# Editing a minibinder against methylthioribulose-1-phosphate dehydratase

The target was a bacterial methylthioribulose-1-phosphate dehydratase.

Target sequence: MNKYELLNQFKLFGRDLFLMGINNSHSGNISHFSKGGEGVITITRSGAMLGNISINDLIETSLKPNEYSDKNASRELVVHRAIYETCGCQAIIHSHPPSAIALSLKTNLIRPIDAEGGYYFPQGIKVIEAASAVASPEVAAKIAPLLKTEKIVVVRGHGSFAAGKTLEECFLYTSVLESICKAIINYAIIANANI

Starting binder sequence: MGYPESMEELFGTPEGRAELKRQLDSIMKYLEELKENGEDELLEGSMKYVKLFAEDNKEYVEKYDAKEMFEALDFIEELEKQ

Modelled complex:
Amino acid sequence: MNKYELLNQFKLFGRDLFLMGINNSHSGNISHFSKGGEGVITITRSGAMLGNISINDLIETSLKPNEYSDKNASRELVVHRAIYETCGCQAIIHSHPPSAIALSLKTNLIRPIDAEGGYYFPQGIKVIEAASAVASPEVAAKIAPLLKTEKIVVVRGHGSFAAGKTLEECFLYTSVLESICKAIINYAIIANANI
Amino acid sequence: MGYPESMEELFGTPEGRAELKRQLDSIMKYLEELKENGEDELLEGSMKYVKLFAEDNKEYVEKYDAKEMFEALDFIEELEKQ
């Protein structure tokens, strides 16, 4: 995938995440990993507005930390890099889905109640605990091994990390996660309303 | 107080070192839980990441004598012997 094709995907999914209310004006980060040679990670810069990505918001770096190429990259780069080192994935979306965040405060496993959610995640979606602030080696150490077999995981009170072969897959998993959580919350409301 | 914005801040300032220690302590507790619960694949993956993190930042670990990092690596070595 050339740089302009990749930029178009970052723009598309960043904007859709914003329009769906999954990310606010400055939340979330997106990356892609191109294999070949030493490999290239393309990641959103720190402070990027995902709903309005331009070429200047994309930082190119590698699997090995480098103070020059890492400069201005998302603070979550440490987590993205750990996932790429551990998984055979080529795309990552980190998002702040509000309904998933709310449910993450109540359970260690988000179990779909809707048919679509159950199709994509019959085993549920795991929630892990991290005491640290956003963008930490703690989060990286806990999430990266999980994403070898899970498509998406939730950090309690923080957000989600989706990994896949394409950004489209990551966007799909993120959007389905939020739909699952909305269905659960809406059902809980209905159950209390004596309908 | 926010998370250090660079590895130089994480390893080279008192506030960064306190945060590094907090995170490494949380990781070590998590590794113990994985061991106790028989989650061998997750345990191996998480230990491997900690070693990778130390290797990737070895210049900072050495420059600032990051004892917290050495403690975590020793802890992992002991877990592997069990």
């Amino acid at each position: 995938m050339n740089k302009y094709e990749l930029l178009n995907q970052f723009k598309l999914f960043g904007r859709d995440l914003f329009l769906m209310g999954i990310n606010n004006s400055h939340s979330g980060n997106i990356s892609h990993f191109s294999k070949g040679g030493e490999g290239v990670i393309t990641i959103t810069r720190s402070g990027a507005m995902l709903g309005n990505i331009s070429i200047n918001d994309l930082i190119e770096t590698s699997l090995k930390p480098n103070e020059y190429s890492d400069k201005n990259a998302s603070r979550e780069l440490v987590v993205h890099r750990a996932i790429y080192e551990t998984c055979g994935c080529q795309a990552i979306i980190h998002s702040h889905p509000p309904s998933a965040i709310a449910l993450s405060l109540k359970t260690n496993l988000i179990r779909p109640i809707d048919a679509e959610g159950g199709y994509y995640f019959p085993q549920g979606i795991k929630v892990i605990e991290a005491a640290s602030a956003v963008a930490s080696p703690e989060v990286a150490a806990k999430i990266a091994p999980l994403l070898k077999t899970e498509k998406i995981v939730v950090v309690r009170g923080h957000g989600s990390f989706a990994a896949g072969k394409t950004l489209e897959e990551c966007f799909l998993y993120t959007s389905v996660l939020e739909s699952i959580c909305k269905a659960i919350i809406n059902y809980a409301i209905i159950a209390n309303a004596n309908i | 107080m926010g998370y250090p914005e660079s590895m130089e801040e994480l390893f080279g300032t008192p506030e960064g070192r306190a945060e590094l220690k907090r995170q490494l302590d949380s990781i070590m507790k998590y590794l113990e839980e994985l061991k106790e619960n028989g989650e061998d694949e997750l345990l191996e993956g998480s230990m491997k990441y900690v070693k990778l993190f130390a290797e990737d930042n070895k210049e900072y670990v050495e420059k600032y004598d990051a004892k917290e990092m050495f403690e975590a690596l020793d802890f992992i070595e002991e877990l592997e012997k069990q």

None of these binders was made or assayed; all structures and binding effects are computed predictions.

## 1. Tyr30 to Phe, Ser46 to Ala

Changing binder Tyr30 to Phe and Ser46 to Ala probably loosened binding relative to the starting design, which remained the current lead. Phe30 still lay against target Lys142, but Ala46, in the third helix, could not replace the serine's hydrogen bond to the backbone of target Ala141. That loss was the likelier cause, although both edits removed a hydroxyl.

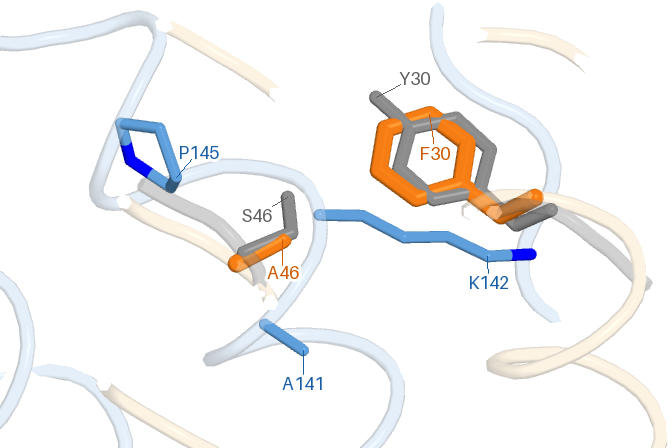
Binder Tyr30 to Phe and Ser46 to Ala near target Ala141, Lys142 and Pro145, with old side chains gray, new ones orange and target residues blue. Dashes in these pictures mark polar contacts in a single prediction; the description keeps to bonds found in a majority of the models.

## 2. Glu19 to Gln, Leu52 to Lys

Glu19 to Gln with Leu52 to Lys made the binder stick more tightly in the prediction, and this variant became the current lead. Lys52 kept the leucine's packing against target Glu85 and added a salt bridge, a plausible source of the gain. Gln19, like the glutamate, only grazed target Ser132, though removing its charge may also have mattered.

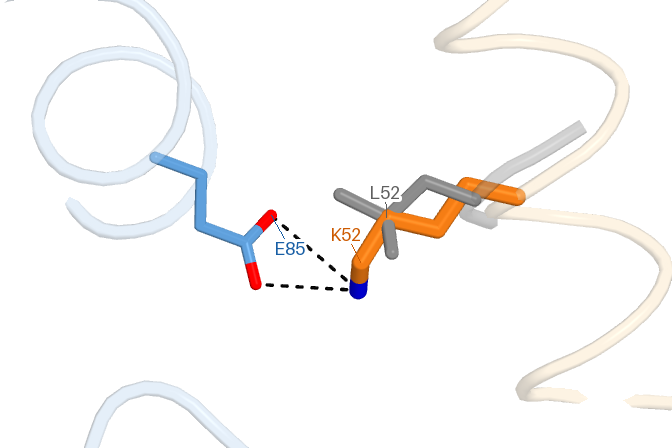
Leu52 to Lys beside target Glu85.

## 3. Tyr3 to Leu, Lys52 to Leu

Predicted affinity following Tyr3 to Leu and Lys52 to Leu was about the same, so the current lead stayed. In the binder's N-terminal loop, residue 3 traded target Ala133 and Val134 for Ala135. Leu52 still touched target Glu85 without the salt bridge, so either that bridge was worth little or Leu3 compensated.

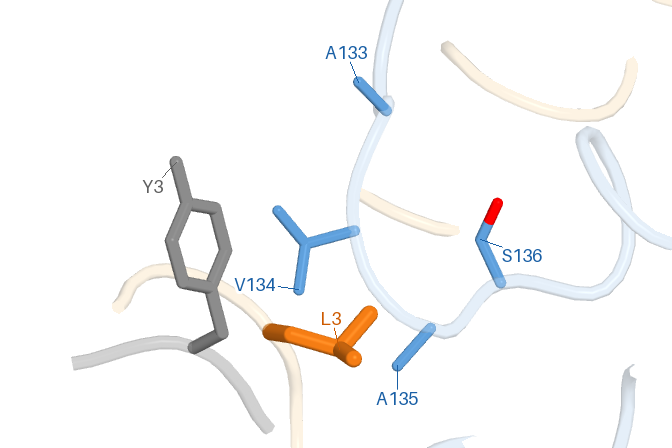
Tyr3 to Leu near target Ala133, Val134, Ala135 and Ser136.

## 4. Gln23 to Arg, Phe53 to Tyr

The binder bearing Gln23 to Arg and Phe53 to Tyr was predicted to engage the target far less tightly than the current lead. From the second helix, Gln23 had hydrogen-bonded to target Ser136 and the backbone of Glu138. The longer arginine covered the same residues but bonded to target Ser132 instead. Tyr53 kept the contact with target Pro137, which suggested position 23 as the problem without clearing the added hydroxyl.

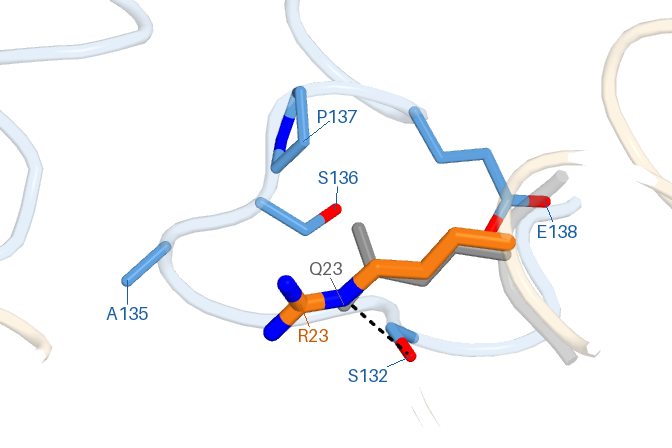
Gln23 to Arg near target Ser132, Ser136, Pro137 and Glu138.

## 5. Glu5 to Gly, Tyr60 to Phe

The variant with Glu5 to Gly and Tyr60 to Phe was probably indistinguishable from the current lead, which was retained. Binder residue 5 gave up a salt bridge to target Arg75, and residue 60 a glancing contact with target Glu67. An ion pair from a potentially mobile loop may simply have contributed little.

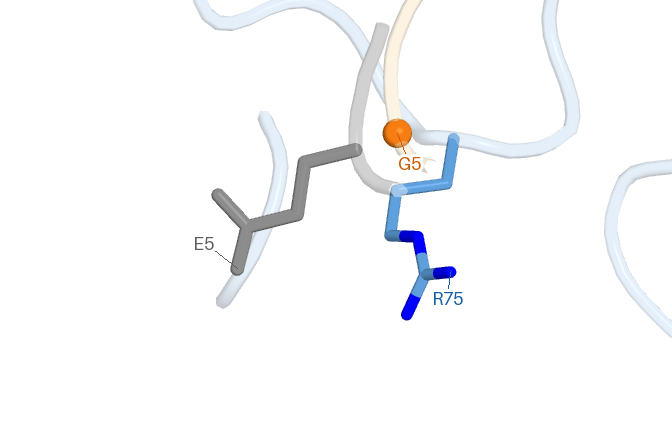
Glu5 to Gly beside target Arg75.

## 6. Leu42 to His, Tyr49 to Phe

Leu42 to His with Tyr49 to Phe left the modelled binder holding on less tightly than the current lead. His42 kept target Leu146 but lost Pro145, while Phe49 preserved the tyrosine's packing on target Ala82, Pro137, Ala140 and Ala141. A polar imidazole may have suited the nonpolar patch poorly, or the tyrosine hydroxyl may have mattered in a way the contacts did not show.

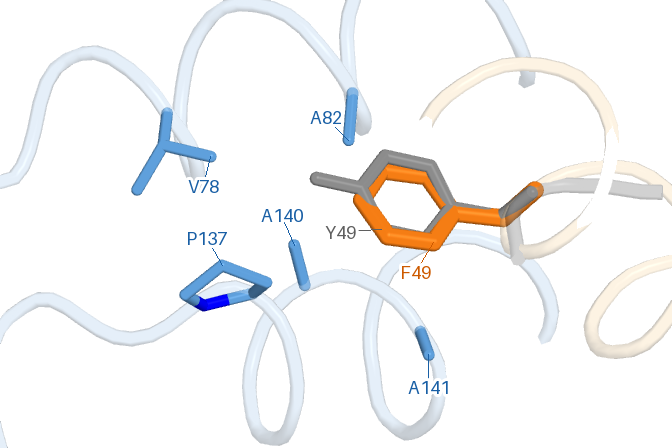
Tyr49 to Phe among target Val78, Ala82, Pro137, Ala140 and Ala141.

## 7. Gln19 to Glu, Gln23 to Tyr

With Gln19 to Glu and Gln23 to Tyr, computed affinity fell far below that of the current lead. Glu19 gained a hydrogen bond to target Ser132, but Tyr23 lost the bonds to target Ser136 and the Glu138 backbone. As with arginine, a larger side chain apparently could not reproduce the glutamine amide's fit.

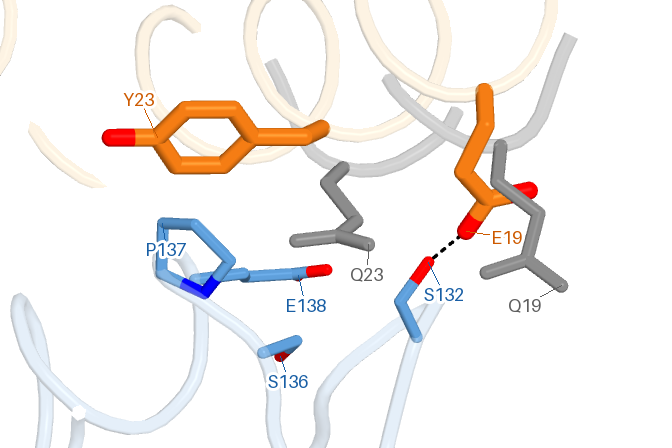
Gln23 to Tyr and Gln19 to Glu near target Ser132, Ser136, Pro137 and Glu138.

## 8. Gly45 to Glu, Lys52 to Thr

The binder carrying Gly45 to Glu and Lys52 to Thr was expected to bind less tightly than the current lead. Glu45 lay against target Pro145 and formed a salt bridge with Lys148, while the short Thr52 scarcely reached target Glu85. Since leucine had been tolerated at 52, lost packing or threonine's poorer helix propensity seemed likelier than lost charge, though Glu45 could have shared the blame.

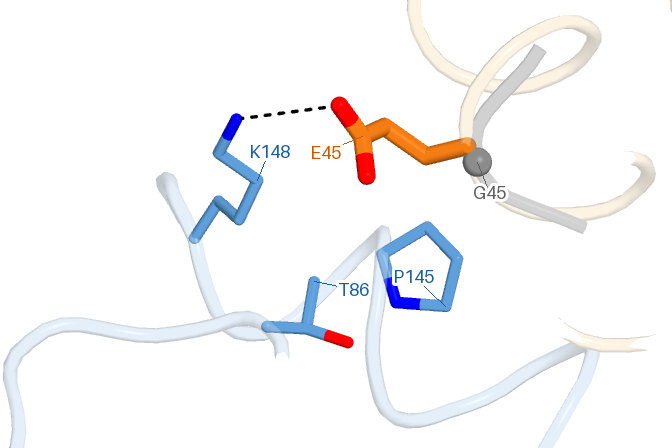
Gly45 to Glu near target Thr86, Pro145 and Lys148.

## 9. Gly45 to Ala, Ser46 to Met

Gly45 to Ala together with Ser46 to Met probably gave much looser binding than the current lead. Ala45 settled against target Pro145, and Met46 lay on target Lys142, giving up the hydrogen bond to the Ala141 backbone. Besides lacking a hydroxyl, methionine may have been too bulky for such a close approach.

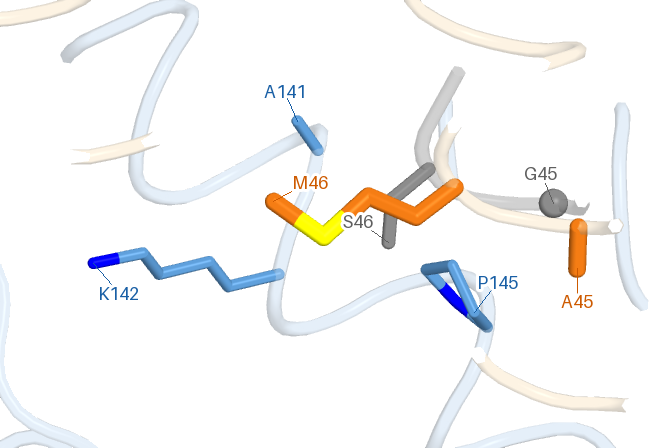
Ser46 to Met and Gly45 to Ala near target Ala141, Lys142 and Pro145.

## 10. Gly45 to Arg, Tyr49 to Arg

In the model, Gly45 to Arg with Tyr49 to Arg weakened the binder's hold relative to the current lead. Arg45 reached target Lys148 and hydrogen-bonded to Thr149. Arg49 left target Ala82, Pro137 and Ala141, bonded to Thr86 and paired with Glu85, while binder Lys52 lost that partner. The new polar contacts seemingly did not repay the lost aromatic packing.

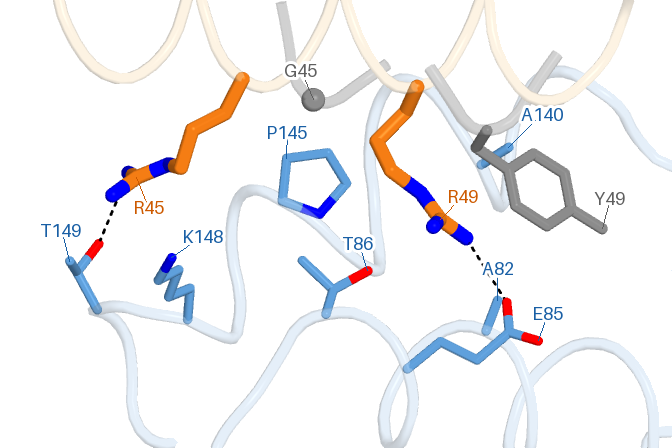
Tyr49 to Arg and Gly45 to Arg near target Ala82, Glu85, Thr86, Ala140, Pro145, Lys148 and Thr149.

## 11. Leu10 to Met, Ser46 to Thr

Following Leu10 to Met and Ser46 to Thr, predicted affinity increased, and this variant became the current lead. Thr46 kept the hydrogen bond to the target Ala141 backbone and added packing on that residue, as its extra methyl group would allow. That may have outweighed some packing lost along the binder's second helix. Met10, in the first helix, made no lasting target contact here, but its share was not isolated.

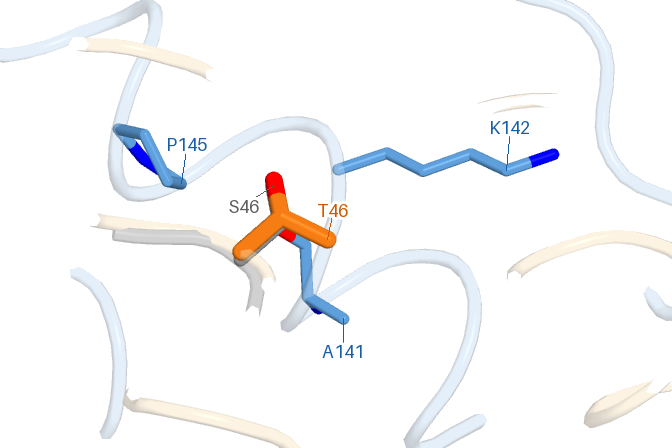
Ser46 to Thr near target Ala141, Lys142 and Pro145.

## 12. Ile27 to Thr, Tyr49 to Trp

The binder bearing Ile27 to Thr and Tyr49 to Trp was predicted to bind far less tightly than the current lead. It could not be placed reliably on the target, so its contacts were unknown. Tryptophan may have overfilled the tyrosine's site, or threonine may have poorly replaced the isoleucine that had rested on target Glu138.

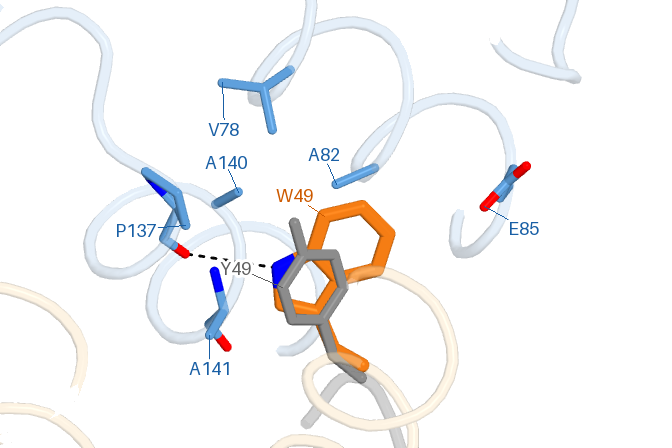
Tyr49 to Trp with target Val78, Ala82, Glu85, Pro137, Ala140 and Ala141.

## 13. Ser26 to Gln, Phe53 to Leu

Ser26 to Gln with Phe53 to Leu probably bound much more loosely than the current lead. Binder Ser26 had hydrogen-bonded to target Glu138 and Lys142, whereas the longer glutamine merely lay against target Ala131 and Glu138. Leu53 still touched target Pro137, so the missing hydrogen bonds were the more visible explanation.

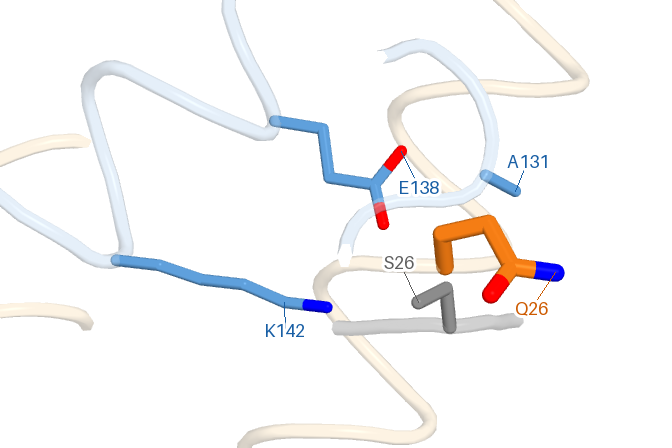
Ser26 to Gln near target Ala131, Glu138 and Lys142.

## 14. Gly2 to Tyr, Leu42 to Val

Gly2 to Tyr and Leu42 to Val tightened the binder's predicted grip, making this variant the current lead. Tyr2 found no stable partner, although its neighbour Tyr3 now rested on target Arg75. Val42 kept target Leu146 and lost Pro145, as histidine had, so that proline contact appeared dispensable. The contacts did not clearly explain the gain.

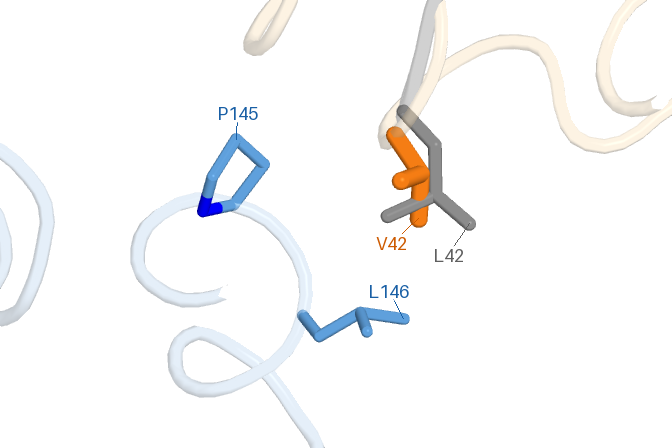
Leu42 to Val beside target Pro145 and Leu146.

## 15. Gln19 to Asn, Tyr49 to Pro

After Gln19 to Asn and Tyr49 to Pro, computed affinity decreased relative to the current lead. Asn19 gained a hydrogen bond to target Ser132, but Pro49 retained only target Ala141 from the tyrosine's patch. Binder Thr46 also lost its hydrogen bond to that residue's backbone, perhaps because proline distorted the third helix.

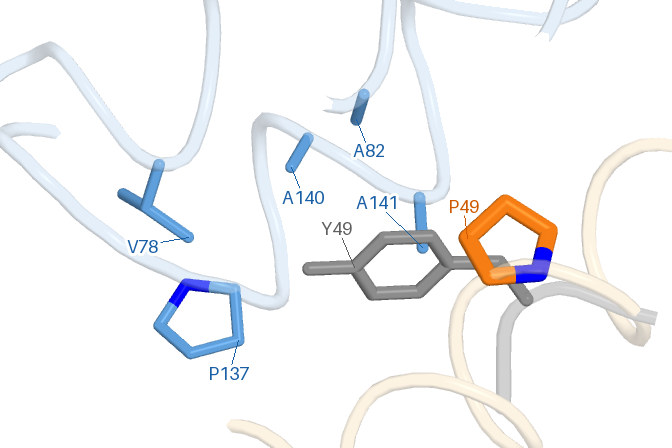
Tyr49 to Pro among target Val78, Ala82, Pro137, Ala140 and Ala141.

## 16. Glu5 to Tyr, Ser26 to Gln

The binder with Glu5 to Tyr and Ser26 to Gln was modelled as engaging the target far less tightly than the current lead. Residue 5 had no persistent target contact before or after, while Gln26 again forfeited the hydrogen bonds to target Glu138 and Lys142. A large drop alongside two different companion edits strengthened the case against glutamine here.

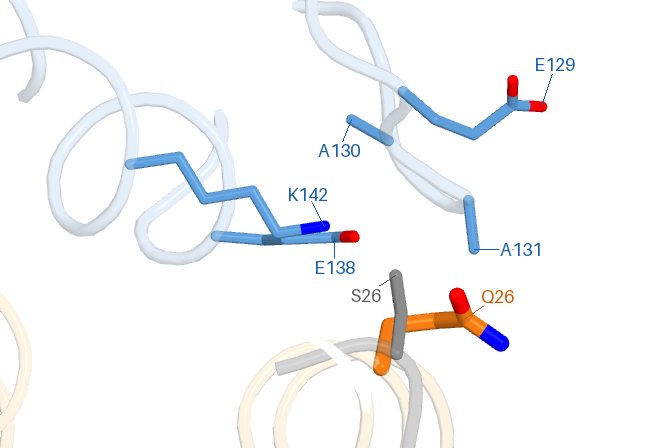
Ser26 to Gln near target Glu129, Ala130, Ala131, Glu138 and Lys142.

## 17. Val42 to Ser, Gly45 to Arg

Val42 to Ser with Gly45 to Arg probably loosened binding greatly, and the current lead stood. No trustworthy binding pose emerged. Arg45 had been present in a variant that still docked, so I suspected the loss of Val42's nonpolar contact with target Leu146, though the edits were not separated.

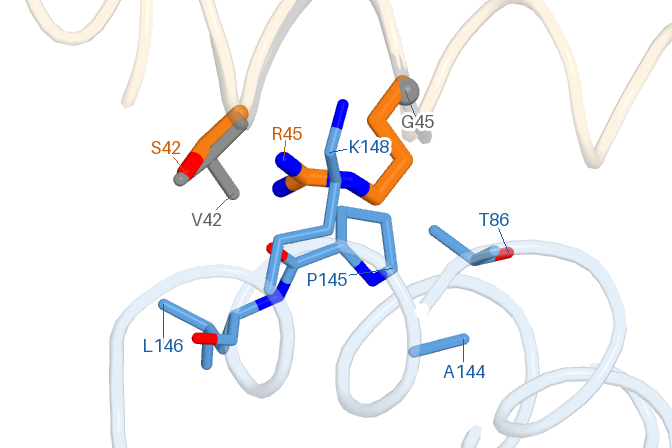
Gly45 to Arg and Val42 to Ser, laid onto the earlier design's pose, near target Thr86, Ala144, Pro145, Leu146 and Lys148.

## What the target wants from a binder

The best design was variant 14, which carried Tyr2, Met10, Gln19, Val42, Thr46 and Lys52. It was predicted to bind far better than the start, with a confidently modelled interface.

Final binder sequence: MYYPESMEEMFGTPEGRAQLKRQLDSIMKYLEELKENGEDEVLEGTMKYVKKFAEDNKEYVEKYDAKEMFEALDFIEELEKQ

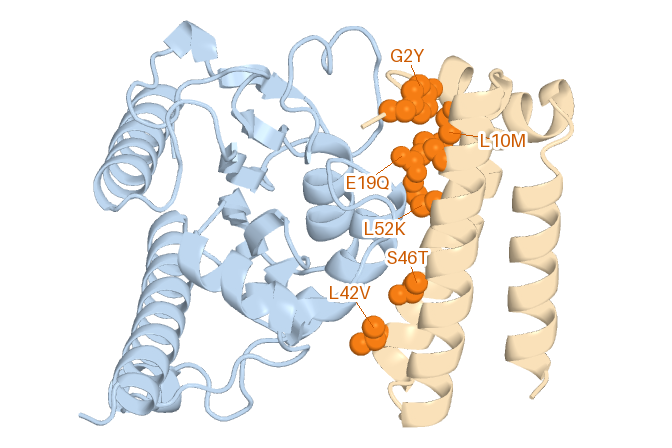
The final complex, with the target pale blue, the binder pale orange and side chains that differ from the start as orange spheres.

With every edit made in a pair, individual preferences remained inferences. The predictions favored precisely sized hydrogen-bonding residues along the target helix spanning Pro137 to Leu146: binder Gln23 for the Glu138 backbone, Ser26 for Glu138 and Lys142, and Thr46 for the Ala141 backbone.

Around these they favored packing, with binder Tyr49 over target Ala82, Pro137, Ala140 and Ala141, and nonpolar Val42 against target Leu146. Binder Ile27, Tyr30 and Phe53 covered target Glu138, Lys142 and Pro137 respectively, and Met10 also reached Pro137 in the final model. Position 52 suited a side chain long enough to reach target Glu85, such as lysine, while the N-terminal loop appeared more forgiving.

The predictions argued against larger side chains at binder positions 23 and 26, losing the hydroxyl at 46, polar residues at 42, and replacing Tyr49 or Gly45. New salt bridges or hydrogen bonds did not rescue variants that gave up these features.